Designing a minibinder against an ABM domain-containing protein

The target is an ABM domain-containing protein from Bacteroidales, and the sequence used may be just one domain of it.

Target sequence: MKKVFISMACVLIALSGCTNGGSNKESMEVVLNIKRKVKPECVSALKESFLKCKESTLLEPGCIDYGMYQSLTDSTEFFIAETWKNDGELQKHGETAHLKQHLNEIKDMGDPSYKGSFRKIYVCPSVND

Starting binder, 72 residues: GFKKVIIQDGDKWSIYLQDGDRLVKVFLWKDENGEIQIKYENYEGASEDAKKEVDELVEFVKKQMKSPKIYQ

Folding the sequences together gives this model.
Amino acid sequence: MKKVFISMACVLIALSGCTNGGSNKESMEVVLNIKRKVKPECVSALKESFLKCKESTLLEPGCIDYGMYQSLTDSTEFFIAETWKNDGELQKHGETAHLKQHLNEIKDMGDPSYKGSFRKIYVCPSVND
Amino acid sequence: GFKKVIIQDGDKWSIYLQDGDRLVKVFLWKDENGEIQIKYENYEGASEDAKKEVDELVEFVKKQMKSPKIYQ
């Protein structure tokens, strides 16, 4: 059975940004890209919940980037972009009280008709050294 | 070391490792019974060092697939 996988164009771009990769997987940065849609009445609560979570998340030493962005054409659709220093730091984030609180606050906000998307990419650091 | 990338796209995983002019590819997914399936491309002709690193990356991905986490 043939599975649908990411295009080679995306792969070539990711590889072209890779420096000389002598690093093991513990030093690979982790990029998360998530799409979600919430019920219209939940938009304000989602924003407030995320901003509270972000305040604490930005204090985590392993957090390189953490943001949520609202669609220009549909105020109920959001894109979340995160970058973590390595998989271990992302794992620590997953165990934090502030993320657990956020996930609990938003657990019933999702639009049930929306499939969403989740993509995680482990890359060598692209610059320096 | 080798230039490499690991990608999870939903429930599907892929590994790409550049061994000179050879791009080694590995695809991993779960079948209907929850068993991990693996497909290799361009692996057999890769260097010994490249095969070793690919094997380590495969084991890393298998561990991730067995213990999926929710993030945001």

The site combines the target's strand around F118 to Y122, which pairs with the binder's first strand, its N-terminal region, and a pocket near L90 and L103 that receives the binder's tail. All structures and binding outcomes here are computed, not measured. Each variant is compared with the reference, the best design so far, and edits always name binder residues.

1. Problem: Binder Y16 rests against target V11, while K30 has no lasting contact. What does Y16L+K30G do? Solution: It underperforms in silico and is dropped. L16 only grazes target I6, and G30 makes no steady contact. Lost packing may contribute, though glycine could also loosen the binder's third strand.

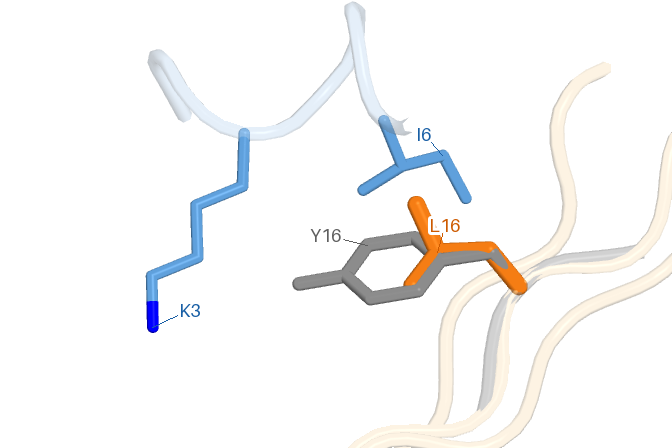
Y16L near target K3 and I6, with the old binder overlaid on the new pose; in close-ups the old side chain is gray, the new one orange and target residues blue. Only one of the repeated predictions is pictured each time, with dashes for its possible hydrogen bonds; the text goes by what most predictions agree on, which may be fewer bonds.

2. Problem: Binder Q8 pairs with target K120 and touches F118, and F60 lies against target K25, D87 and Y122. How does Q8R+F60Y compare? Solution: Predicted binding is reduced, so the reference stays. R8 keeps the same contacts and Y60 hydrogen-bonds to target D87, but the binder's tail loses contact with target H93 and G94. Neither edit can be singled out.

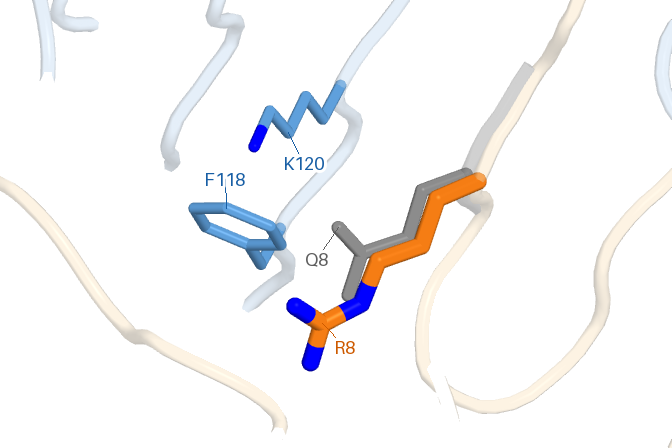
Q8R with target F118 and K120.

3. Problem: Binder Y71 sits against target L90, Q91 and G94. What happens when it changes along with F60, in F60H+Y71R? Solution: Computed binding goes down sharply, and both edits are discarded. H60 retains only target K25, R71 moves to target L99, and binder Q72 loses hydrogen bonds. Polar replacements probably suit these largely nonpolar surfaces poorly.

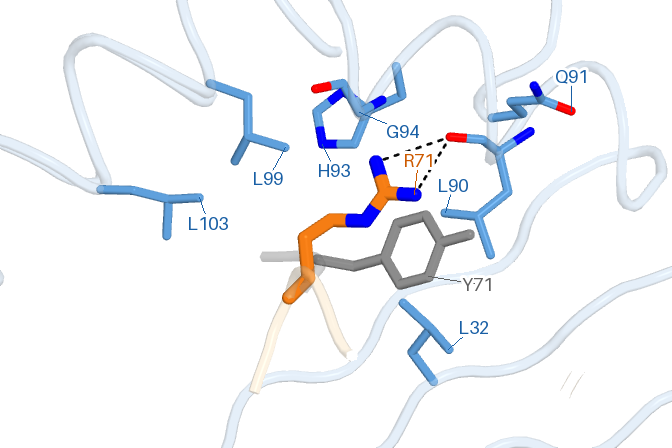
Y71R among target L90, Q91, G94 and L99.

4. Problem: Binder I6 pairs with and packs against target Y122, which F60 also touches, and K12 contacts target V4 and F5. How does I6N+K12F+F60Y fare? Solution: It is strongly disfavored by the calculation and set aside. No reliable pose emerges, so contacts cannot explain the result. Asparagine, a weaker strand former than isoleucine, is one suspect.

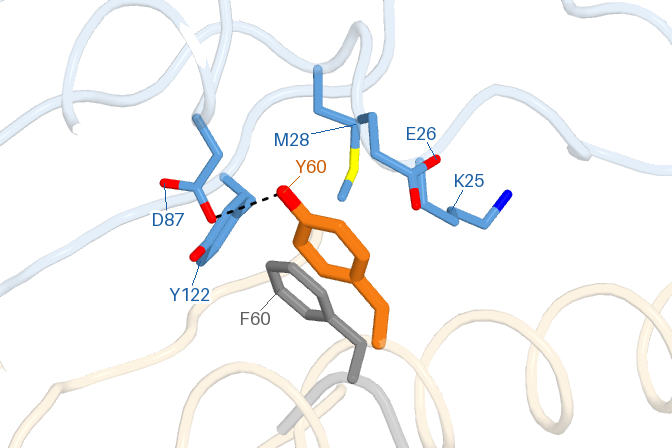
F60Y near target K25, D87 and Y122.

5. Problem: Binder K4 hydrogen-bonds to the backbone of target S23 and leans on M28, while Q18 brushes target L15. What follows from K4R+Q18N? Solution: The variant is inferior by the score and is not kept. N18 still brushes L15, but R4 only skims its surroundings, and binder K3 leaves target C18. The bulkier arginine tip may fit this loop less well.

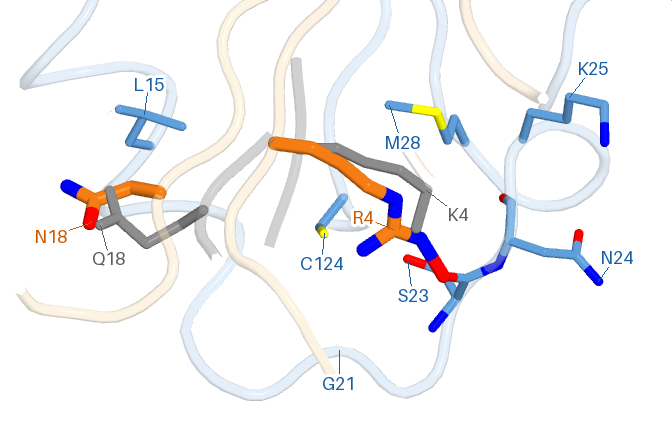
K4R and Q18N with target L15, S23, N24 and M28.

6. Problem: Binder G10, just past the first strand, makes a backbone hydrogen bond with target F118. What is the effect of G10D? Solution: Predicted binding is improved, and this becomes the reference. D10 preserves that bond and adds one from its side chain to the F118 backbone. The carboxylate likely helps secure the end of the paired strands.

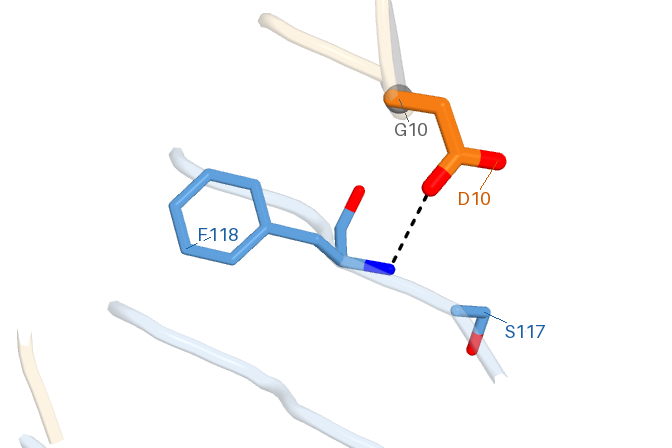
G10D beside target S117 and F118.

7. Problem: Binder S14 grazes target F5 and I6, binder K25 touches target M8, and F27 meets target F5. Where does S14G+K25F+F27M stand? Solution: Predicted binding is essentially unchanged, so the reference holds. G14 still grazes F5, F25 trades M8 for a faint contact with target K3, and M27 lies against target K3 and F5. This face seems tolerant, although the edits could offset one another.

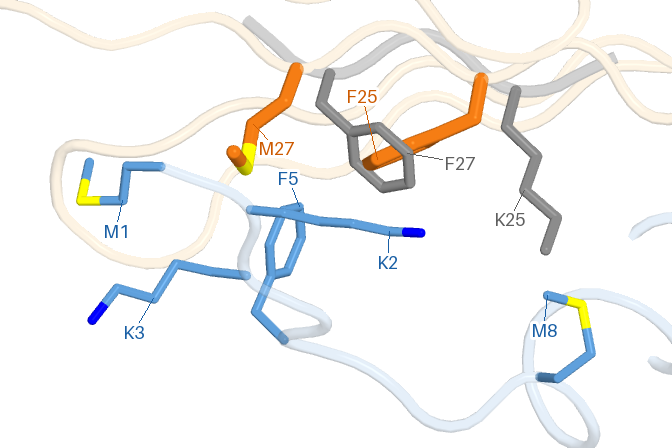
F27M and K25F near target K3, F5 and M8.

8. Problem: Binder D9 forms a salt bridge with target R119. How does D9F perform? Solution: It underperforms in silico by a wide margin and is rejected. F9 packs against target V4 and R119, but cannot pair with the arginine's charge. The salt bridge appears to be worth much more than the added packing.

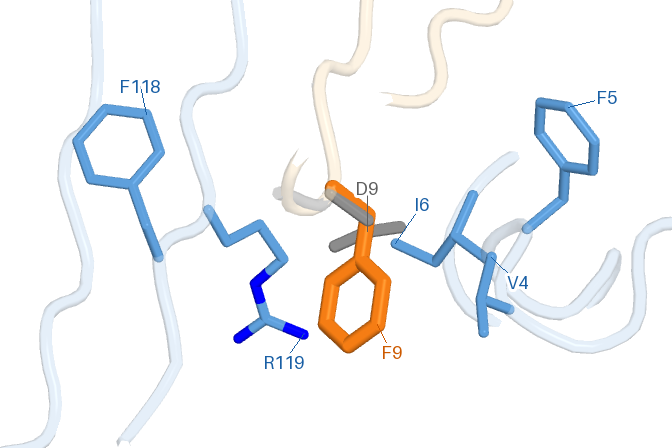
D9F with target V4 and R119.

9. Problem: In the reference, binder Y16 contacts target I6 and V11, F60 contacts target K25 and Y122, and Q64 lightly touches target D87, K120 and Y122. What comes of Y16H+F60L+Q64V? Solution: Computed binding goes down steeply, and the edits are abandoned. The pose shifts, H16 has no steady partner, L60 loses Y122 and V64 remains peripheral. Weaker packing in separate places may let the binder slide.

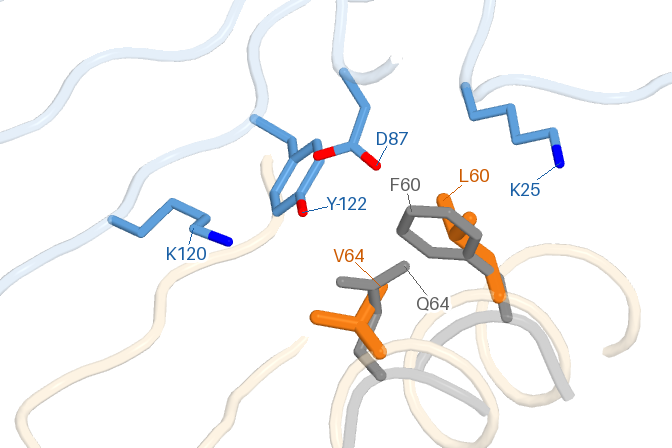
F60L and Q64V near target K25, D87, K120 and Y122.

10. Problem: Binder Y16 touches target I6 and V11, binder K25 touches target M8, and Y71 now rests on target L32 and L90. What does Y16I+K25L+Y71F change? Solution: The calculation finds it about level with the reference, which stays. I16 keeps V11, L25 hardly reaches M8, and F71 extends its packing to target G94, L99 and F118. The tyrosine hydroxyl at 71 looks dispensable, and 16 apparently need not be aromatic.

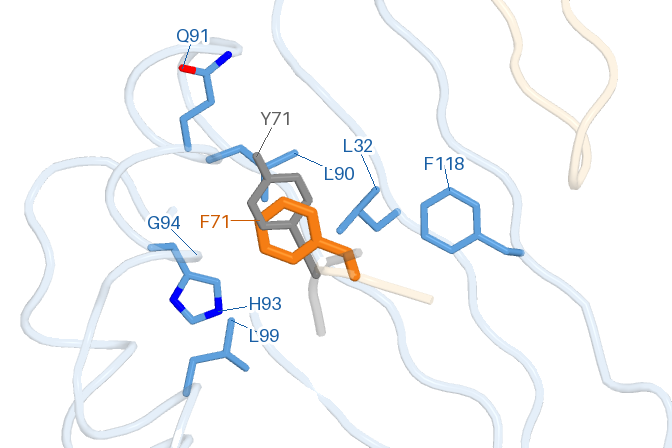
Y71F among target L32, L90, G94, L99 and F118.

11. Problem: Binder I6 meets target Y122 through both backbone and side chain. What does I6Y do there? Solution: Predicted binding is greatly reduced, so isoleucine remains. Y6 keeps the pairing and also reaches target M28, while binder Q8 stops packing against target K120. The contacts hardly explain so large a drop, but the ring may crowd the paired strands.

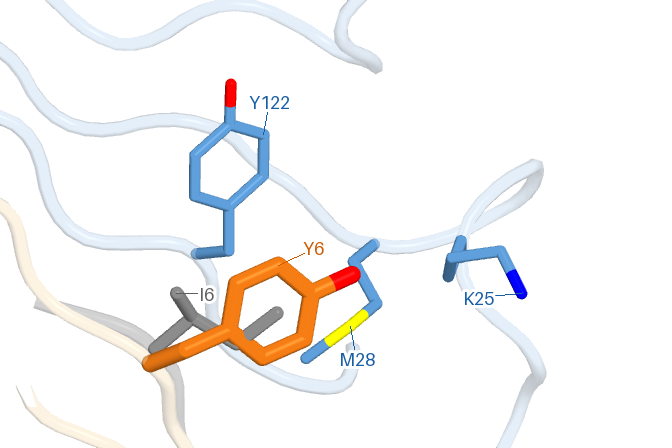
I6Y with target K25, M28 and Y122.

12. Problem: Binder F60 spans target K25 and Y122. How does F60L fare alone? Solution: It is disfavored by the calculation and is not adopted. L60 holds K25 but loses Y122, as in variant 9. Hydrophobicity alone seems insufficient, and the phenyl ring probably supplies the needed reach.

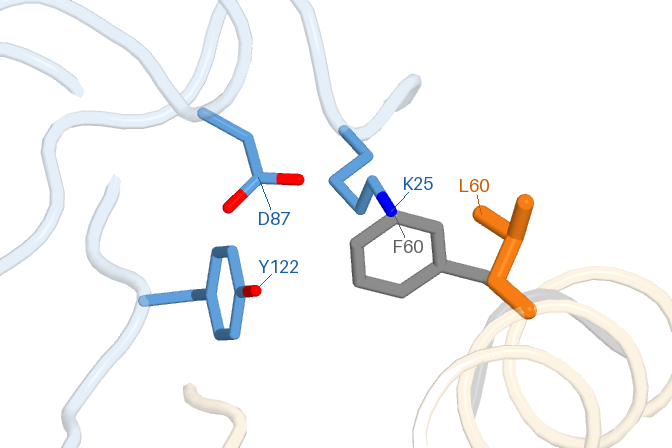
F60L near target K25, D87 and Y122.

13. Problem: Binder Y16 contacts target I6 and V11, Q64 skims target D87, K120 and Y122, and Y71 contacts target L32 and L90. What results from Y16N+Q64T+Y71E? Solution: The variant is far inferior by the score and is dropped. The pose moves, and each new side chain makes only glancing contact. As in variant 3, a charge at 71 plausibly clashes with the nonpolar pocket, though the other edits may share the cost.

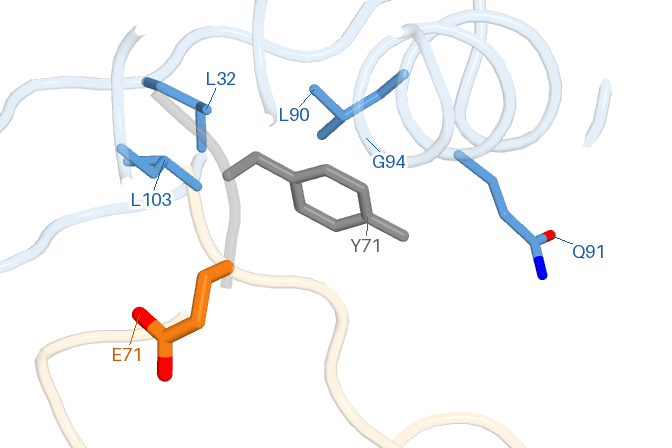
Y71E near target L32, L90 and L103.

14. Problem: Binder E59 has no steady target contact, while Q72 hydrogen-bonds to target R36 and, through its backbone, to Y66 and H93. How does E59D+Q72F compare? Solution: It outperforms the reference in silico and replaces it. F72 gives up the R36 bond, keeps the backbone bonds and packs against target I34 and L103. D59 stays out of contact, so nonpolar burial at 72 is the likelier cause, although it is not tested alone.

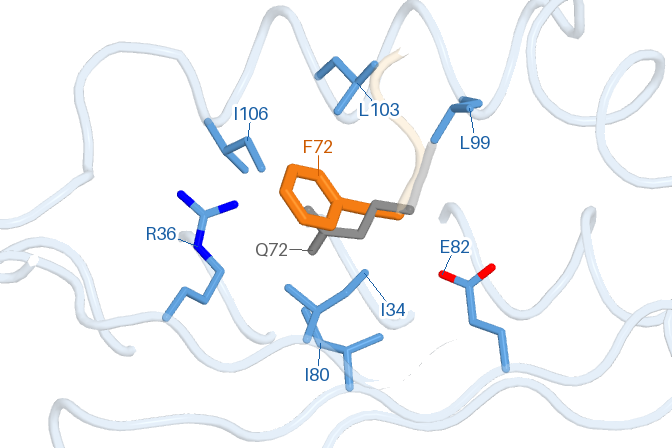
Q72F with target I34, R36 and L103.

15. Problem: Binder G1 brushes target G21 and G22, F2 makes a backbone hydrogen bond with G21, and K69 has no lasting partner. What is the effect of G1Y+F2H+K69N? Solution: Computed binding goes up, and all three edits are carried forward. Y1 lies along target G22, S23 and N24, while H2 loses the backbone bond. N69 meets target F118, and binder Q64 gains a hydrogen bond to target K120. Added contact at either end of the binder could be responsible.

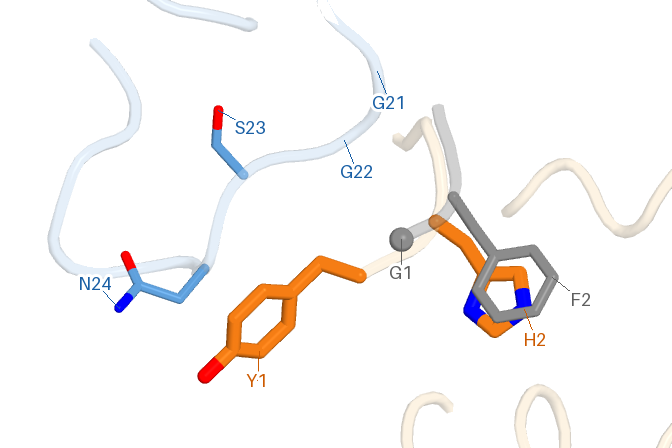
G1Y and F2H beside target G21, G22, S23 and N24.

16. Problem: Binder F72 now packs against target I34, R36 and L103, with backbone bonds to Y66 and H93. What does F72Y do? Solution: Predicted binding is about unchanged, and phenylalanine is retained. Of those contacts, Y72 keeps only I34, so they do not explain the tie. Either aromatic ring appears acceptable here.

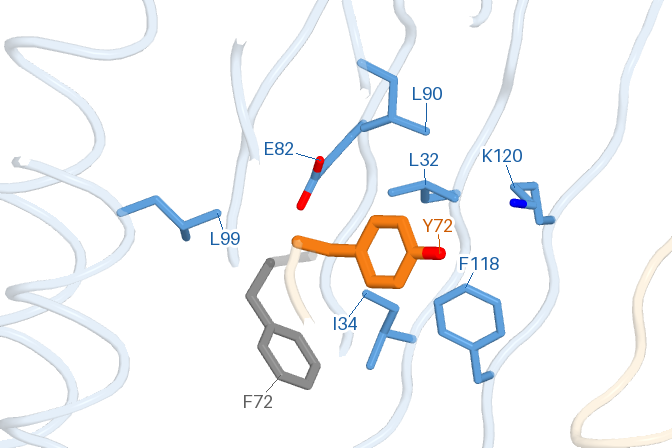
F72Y among target L32, I34, E82 and L99.

The best design overall is variant 15, carrying G1Y+F2H+G10D+E59D+K69N+Q72F. It is far superior to the start by the score, and its modelled interface is confident.

Final binder: YHKKVIIQDDDKWSIYLQDGDRLVKVFLWKDENGEIQIKYENYEGASEDAKKEVDELVDFVKKQMKSPNIYF

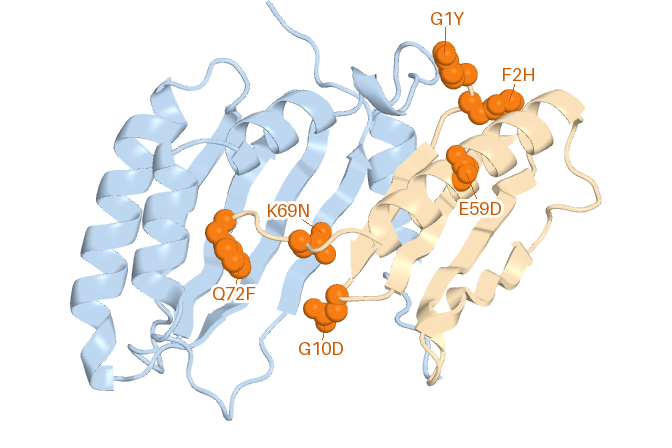
The final complex, with the target pale blue, the binder pale orange and side chains that differ from the start as orange spheres.

For this target, the predictions favor a binder strand paired along target F118 to Y122, with a compact isoleucine at binder position 6, an acid at 9 facing target R119, and aspartate at 10 bonding to the target F118 backbone. They favor phenylalanine at binder 60, bridging target K25 and Y122, and aromatic rings at 71 and 72, filling the pocket of target L32, I34, L90 and L103. Tyrosine at binder 1, asparagine at 69, lysine at 4 and tyrosine or isoleucine at 16 have weaker support, coming only from combined edits.

The clearest edits to avoid are tyrosine at 6, phenylalanine at 9 and leucine at 60, each of which lowers predicted binding alone. Charges at 71 and small polar residues at 16 also look unfavorable, though they never appear in isolation.